# Tuning a minibinder against an ASCH domain protein

The binder covered a surface where helices meet a broad stretch of loops, mixing aromatic side chains, charged groups and exposed backbone. The target was an ASCH domain-containing protein from Pseudomonadota, and the binder had 71 residues, forming two helices joined by a loop.

Target sequence: MKALSILQPWAWLILRPDVTDPVARDALRAGGLIKPVENRRWATRFRGPLLIHAGKKWGREQREDLAFVRARFPEIELPEVFDLGGLVGSATVVDCVSDMDSPWFFGPFGFVLANQTALPRMIPYKGALGFFEVPDSMLQVA

Starting binder: QSIEEAIAIYIAFFRRRLLALIRFANGDYDDDDYDYDYDYDYSYEFLLYYYNNLAYKLYRWVLELLAKHRQ

The two are predicted to dock like this:
Amino acid sequence: MKALSILQPWAWLILRPDVTDPVARDALRAGGLIKPVENRRWATRFRGPLLIHAGKKWGREQREDLAFVRARFPEIELPEVFDLGGLVGSATVVDCVSDMDSPWFFGPFGFVLANQTALPRMIPYKGALGFFEVPDSMLQVA
Amino acid sequence: QSIEEAIAIYIAFFRRRLLALIRFANGDYDDDDYDYDYDYDYSYEFLLYYYNNLAYKLYRWVLELLAKHRQ
């Protein structure tokens, strides 16, 4: 299955593993509290199932990103510790846009996501630049 | 968080994104964070369009913050 490495806190904001009830998740999505897009400097024609890999990097830039999320979205209760360096969930890439009416779109391109589903726990896995392949057998170990 | 602190955080966030894009346009790459692809080529018109859209978002975010604070 195709995977994409996404740094925290963005992978968490896409998946929102803190809320599992479908009705509650629909309310979060309607309120703009689930990140519906991954920002990239490159465009893609890929559409379909995507594994979300949480990147291992957690440094000053990631803490500054966290500070931004706290300031812009004070209603989101962010975890103190994020999953790093593994598979954390899945989504469907449904579009690639250069503009989007979402507070989570920063651009210049956005991969529009649907059907976000968090794994119960992270499966440790090495990330890569761009899209990479994860054997389907890795998903059965979780 | 004071309003001034929140505005400073917003400005820092946008500045970092713009500087990263400018470095890329000038051939200065950092690919450790999975966010950059040095194979992609931008026109100056696209960079100006992107800058204007980010500036407008920053302006809107500050207005929303000020409106919330007056509650």

All structures and binding changes here were computed, and none was measured. Each round mutated the baseline, meaning the best binder so far. Residues are the binder's unless assigned to the target.

## 1. I9T/D31R/D33Q/D37E

I9, in helix 1, rested on target A67, F68 and A71. In the loop, D31 grazed target L129, D33 grazed target L7, and D37 lay against target W42.

Predicted affinity was essentially unchanged, so the baseline stayed. T9 kept isoleucine's partners, plausibly because both side chains are beta-branched. The new loop residues made only glancing contact.

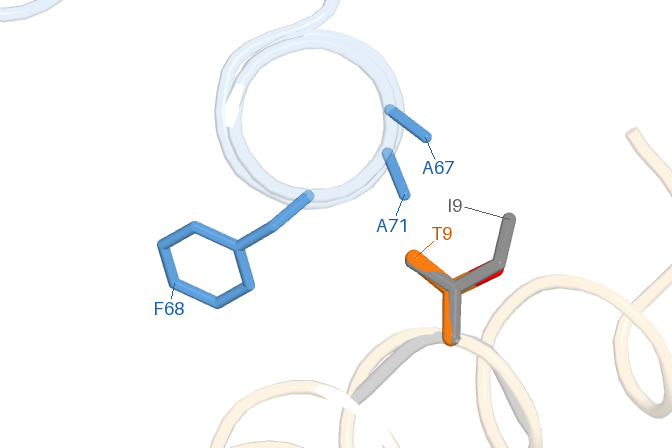
I9T beside target A67, F68 and A71, with the old side chain gray, the new one orange and target residues blue. Dashes in these pictures mark polar contacts in a single prediction; the discussion ignores those that don't recur across predictions.

## 2. I9V/R17L/Y36E/K57E

Besides I9, this changed Y36, which brushed target R41, and two basic helix residues. R17 lay on target F106 and hydrogen-bonded to the target's G107 backbone. K57 lay on target F105 and bonded to the target's S102 and F105 backbone.

Computed binding went down sharply, and no reliable complex emerged. Neither leucine nor glutamate can donate those side-chain hydrogen bonds, a plausible but unisolated cause.

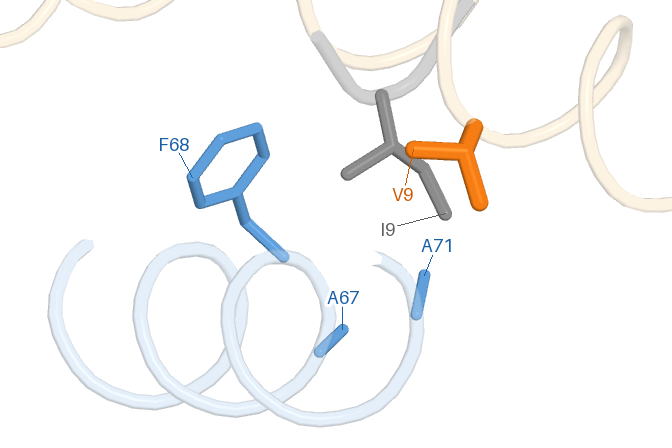
I9V beside target A67, F68 and A71.

## 3. F13I/Y34Q

F13, in helix 1, nestled among target W10, F68 and F106. Loop residue Y34 contacted target S5, L7, G55, A128 and L129, with a backbone hydrogen bond to target R40.

Predicted affinity fell steeply, again without a trustworthy pose. Losing either ring could have been responsible.

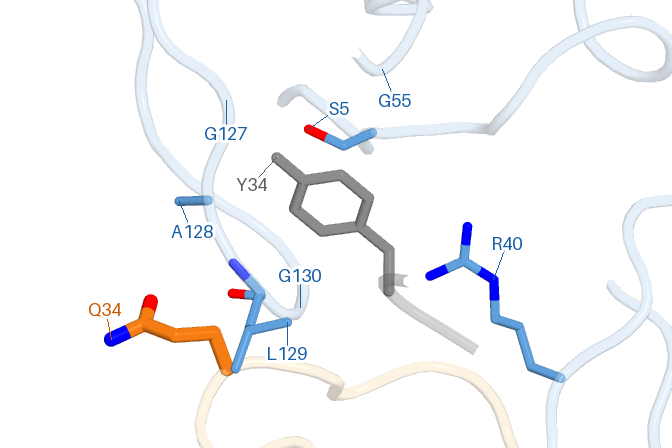
Y34Q, overlaid on the earlier pose, near target S5, R40, L129 and G130.

## 4. A20S/L21F

In helix 1, A20 had no consistent partner and L21 only skimmed target R41.

Predicted affinity rose, and this became the baseline. S20 hydrogen-bonded to target R41, while F21 settled against target R41 and P108. Arginine offers both hydrogen-bond donors and a flat face for a ring, so either mutation may have helped. F24 also gained target W42, although Y34 lost several contacts.

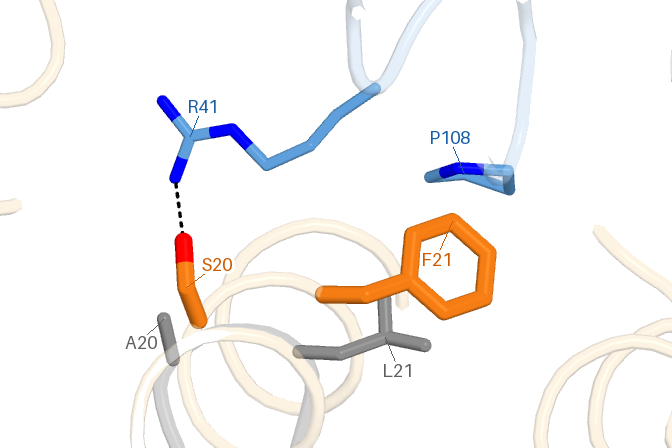
L21F and A20S beside target R41 and P108.

## 5. F24Y/Y42I/K57I/E64M

F24, in helix 1, sat on target R41 and W42. Loop residue Y42 bonded to the target's R41 backbone and touched target F109. In helix 2, K57 held its backbone partners and E64 formed a salt bridge with target R72.

Computed binding went down a long way. Y24 lost target W42, I42 disengaged, and I57 and M64 kept only faint contact. Replacing polar anchors with hydrocarbon-like side chains probably contributed.

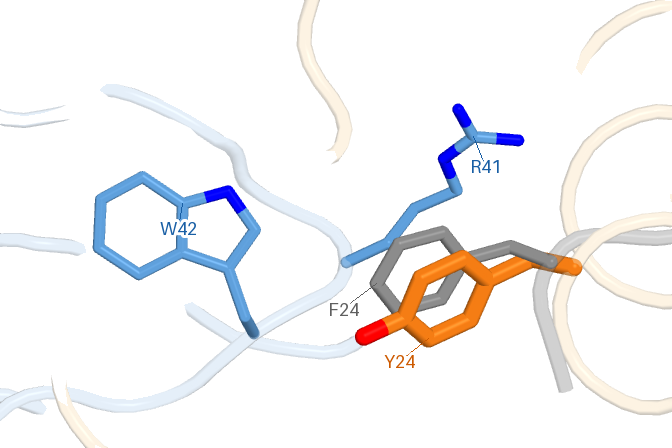
F24Y beside target R41 and W42.

## 6. D35F/Y36V

Both loop residues grazed target W42, and D35 also brushed target L129 and G130.

Computed binding held about level, and the baseline was retained. F35 gained packing on target W42 while F24 lost it, perhaps an even trade. V36 remained peripheral.

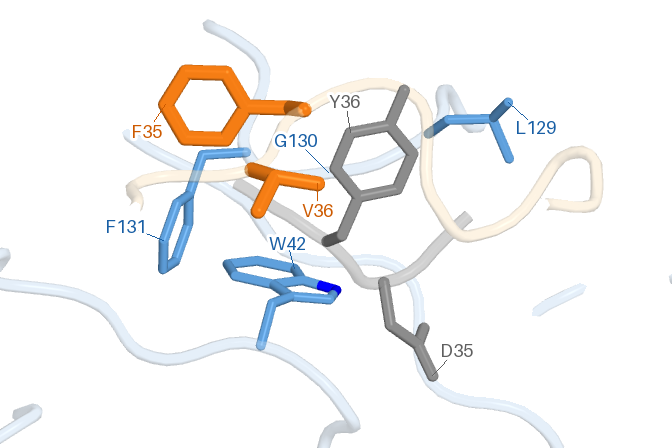
D35F/Y36V near target W42, L129, G130 and F131, with the old binder overlaid on the new pose.

## 7. F24L/Y50F

F24 covered target R41 and W42, and Y50, in helix 2, lay over target G107 and P108.

The result was a large fall in predicted affinity. L24 reached only target R41, whereas F50 kept tyrosine's packing. The missing ring or hydroxyl may have mattered, but the contacts did not explain so large a loss.

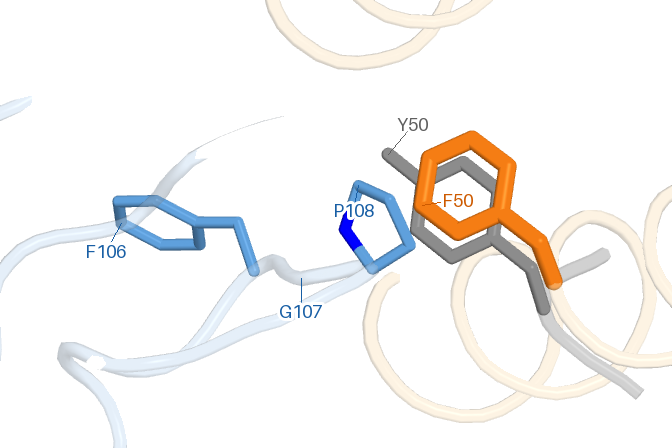
Y50F beside target F106, G107 and P108.

## 8. R17W/F24Y

R17 donated a hydrogen bond to the target's G107 backbone, and F24 spanned target R41 and W42.

Predicted affinity fell. W17 preserved the bond and added packing on target N39 and F106. However, Y24 again missed target W42, and F21 slipped off target R41, suggesting a poorer fit around that patch.

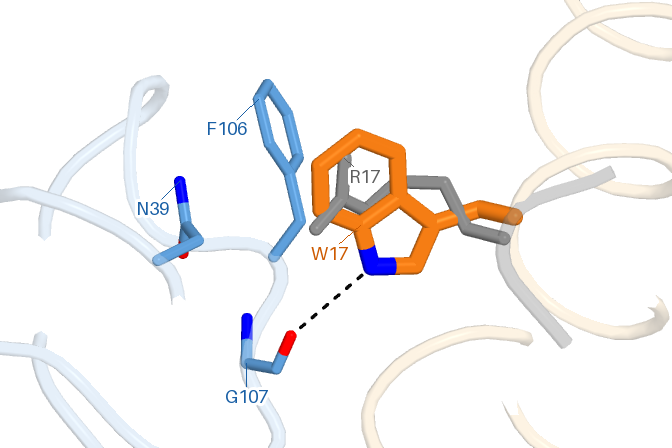
R17W beside target N39, F106 and G107.

## 9. S20K/Y50M

S20 was hydrogen-bonded to target R41, and Y50 rested on target G107 and P108.

Computed binding went down heavily. K20 traded that bond for a salt bridge with target E61, M50 kept its neighbors, and F24 lost target W42. Lysine may be uncomfortable near the target's arginine, though this was also another large loss involving Y50.

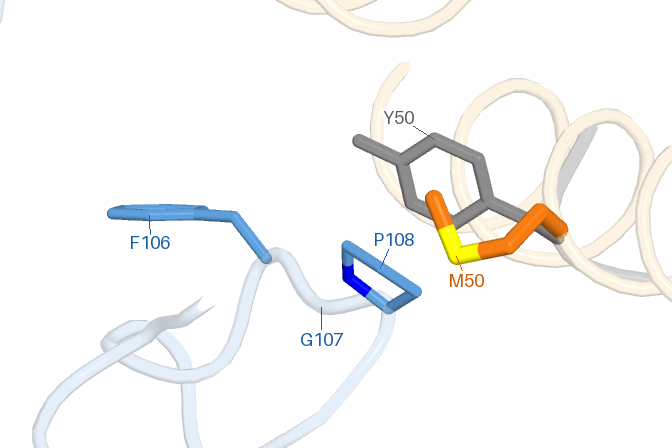
Y50M beside target F106, G107 and P108.

## 10. Q1D/F21L

N-terminal Q1 skimmed target A71, while F21 leaned on target R41 and P108.

Down went computed binding. D1 had no regular partner, and L21 still touched both of phenylalanine's. Leucine probably covered them less well, although Q1D could have shared the cost.

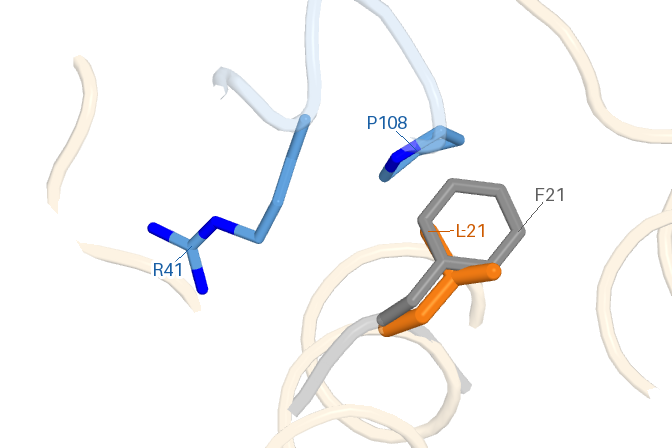
F21L beside target R41 and P108.

## 11. Q1M/F21Y/F24Y/D37E

Q1 and D37 lightly touched target A71 and F131, respectively. F21 and F24 shared target R41, with F21 also on target P108 and F24 on target W42.

Predicted affinity fell. M1 gained packing on target A71 and E37 stayed marginal, but Y21 lost target R41 and Y24 lost target W42. The added hydroxyls may have displaced the rings.

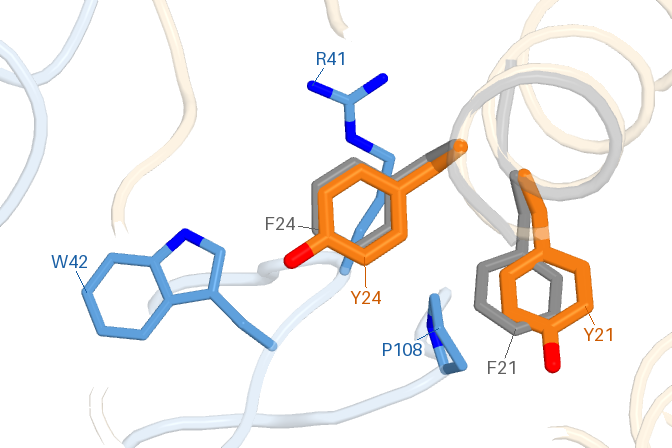
F21Y/F24Y beside target R41, W42 and P108.

## 12. D31E/Y34D/D35Y/Y36P

In the loop, D31 had no stable contact, and D35 and Y36 grazed target W42. Y34 lay on target L129 and shared a backbone hydrogen bond with target G130.

Computed binding went up, making this the new baseline. D34 formed a salt bridge with target R40, lay against target W42 and bonded to the target's G130 backbone. Y35 took over target L129, P36 packed on target W42, and E31 stayed peripheral. The acid apparently suited this basic patch, and proline may have stiffened the loop, but no mutation was tested alone.

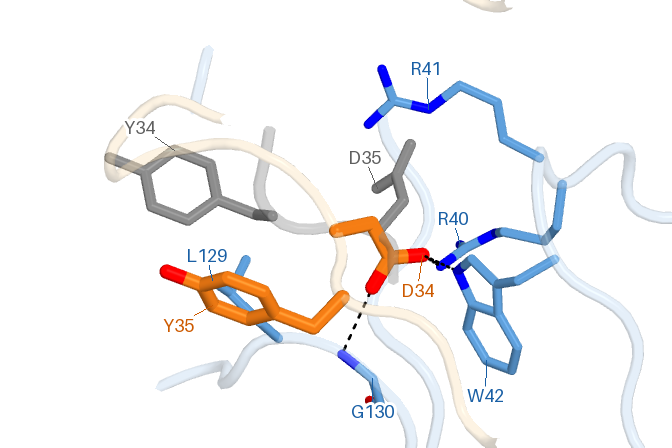
Y34D/D35Y beside target R40, R41, W42, L129 and G130.

## 13. D33E/Y42E

Both loop residues engaged target R41, D33 now through a salt bridge and Y42 through the target's backbone.

Predicted affinity fell. E33 made only loose contacts and E42 none that lasted. Matching charge was apparently insufficient without the right reach, and glutamate could not replace tyrosine's hydrogen-bond donor.

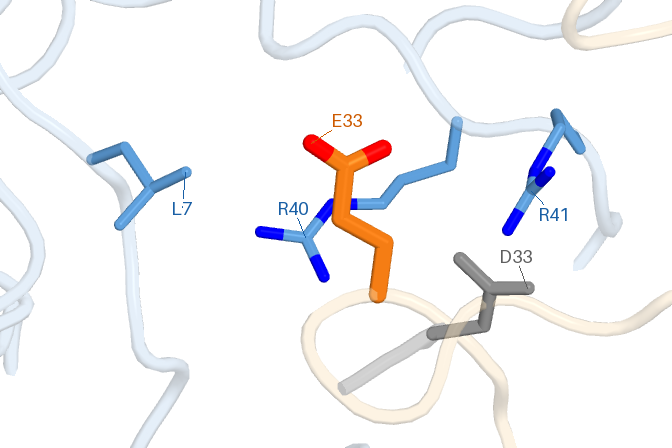
D33E near target L7, R40 and R41, with the old binder overlaid on the new pose.

## 14. R16N/F24W/Y42L/K68I

R16, in helix 1, lay against target E61 and formed salt bridges with target E64 and D65. F24 and Y42 held the target's R41/W42 patch, while K68, in helix 2, brushed target R72, P74 and E75.

A steep fall in predicted affinity followed. N16 hydrogen-bonded to target E64, but the salt bridges were gone. W24 lost target W42, and L42 and I68 disengaged. Removing a positive charge from the acidic patch was one likely cost among several.

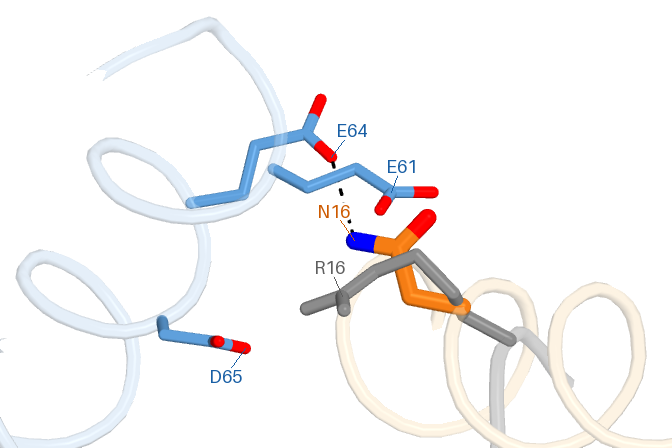
R16N beside target E61, E64 and D65.

## 15. F13A/Y35I

F13 sat among target W10, F68 and F106, and Y35 covered target L129.

Computed binding went down drastically, with no dependable pose. Both F13 replacements had now ended this way, suggesting that the aromatic cluster needed a ring, though each came with a loop mutation.

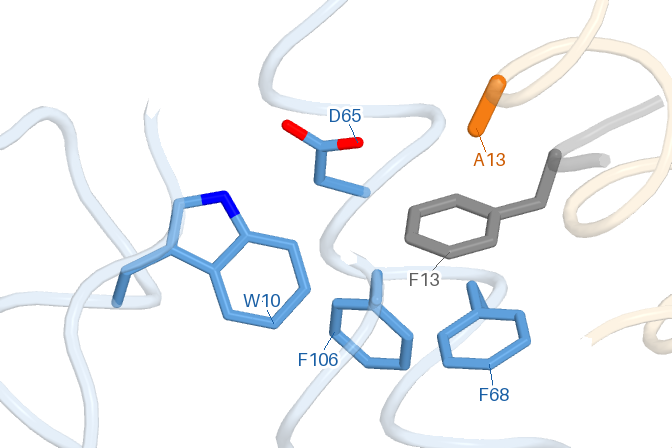
F13A, overlaid on the earlier pose, among target W10, D65, F68 and F106.

## 16. Q1N/Y35F/L54F/K68N

Q1 and K68 were marginal contacts. Y35 lay on target L129, and L54, in helix 2, on target F106.

Predicted affinity fell. N1 and N68 lost touch, F54 kept its partner, and F35 only grazed target W42 and L129. Weaker loop packing was a possible cause.

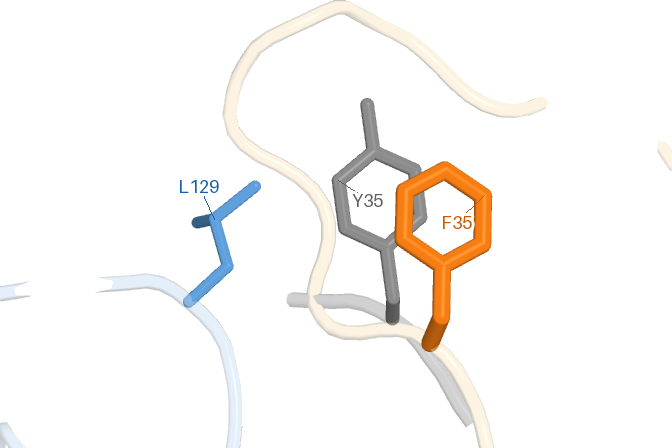
Y35F beside target L129.

## What this target wants

The best design came from round 12 and carried A20S/L21F/D31E/Y34D/D35Y/Y36P. Its predicted affinity was far above the starting binder's, with a confidently modelled interface.

Final binder: QSIEEAIAIYIAFFRRRLLSFIRFANGDYDEDDDYPDYDYDYSYEFLLYYYNNLAYKLYRWVLELLAKHRQ

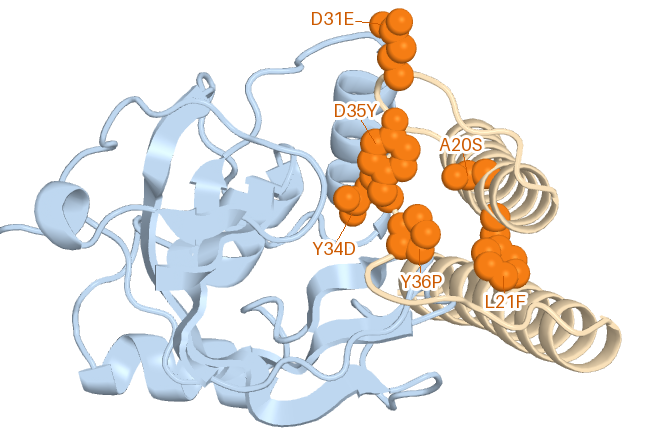
The final complex, target pale blue and binder pale orange, with side chains changed from the start as orange spheres.

Because mutations came in groups, single-position preferences remain inferences. The predictions favor an aromatic core, with F13 among target W10, F68 and F106, flanked by Y10 and W61, and Y50 over target G107 and P108. Around target R41, they favor small, polar S20 and phenylalanines at 21 and 24. In the loop, they favor short acids at 33 and 34 facing target R41 and R40, with Y35 on target L129 and P36 on target W42.

The favored design also keeps R16 against the target's acidic patch, E64 against target R72, and hydrogen-bond donors at 17, 42 and 57 for exposed target backbone. Avoid stripping these polar anchors or shrinking F13. Be wary even of conservative swaps at 21, 24 and 50, since every variant that replaced F21, F24 or Y50 had lower predicted affinity.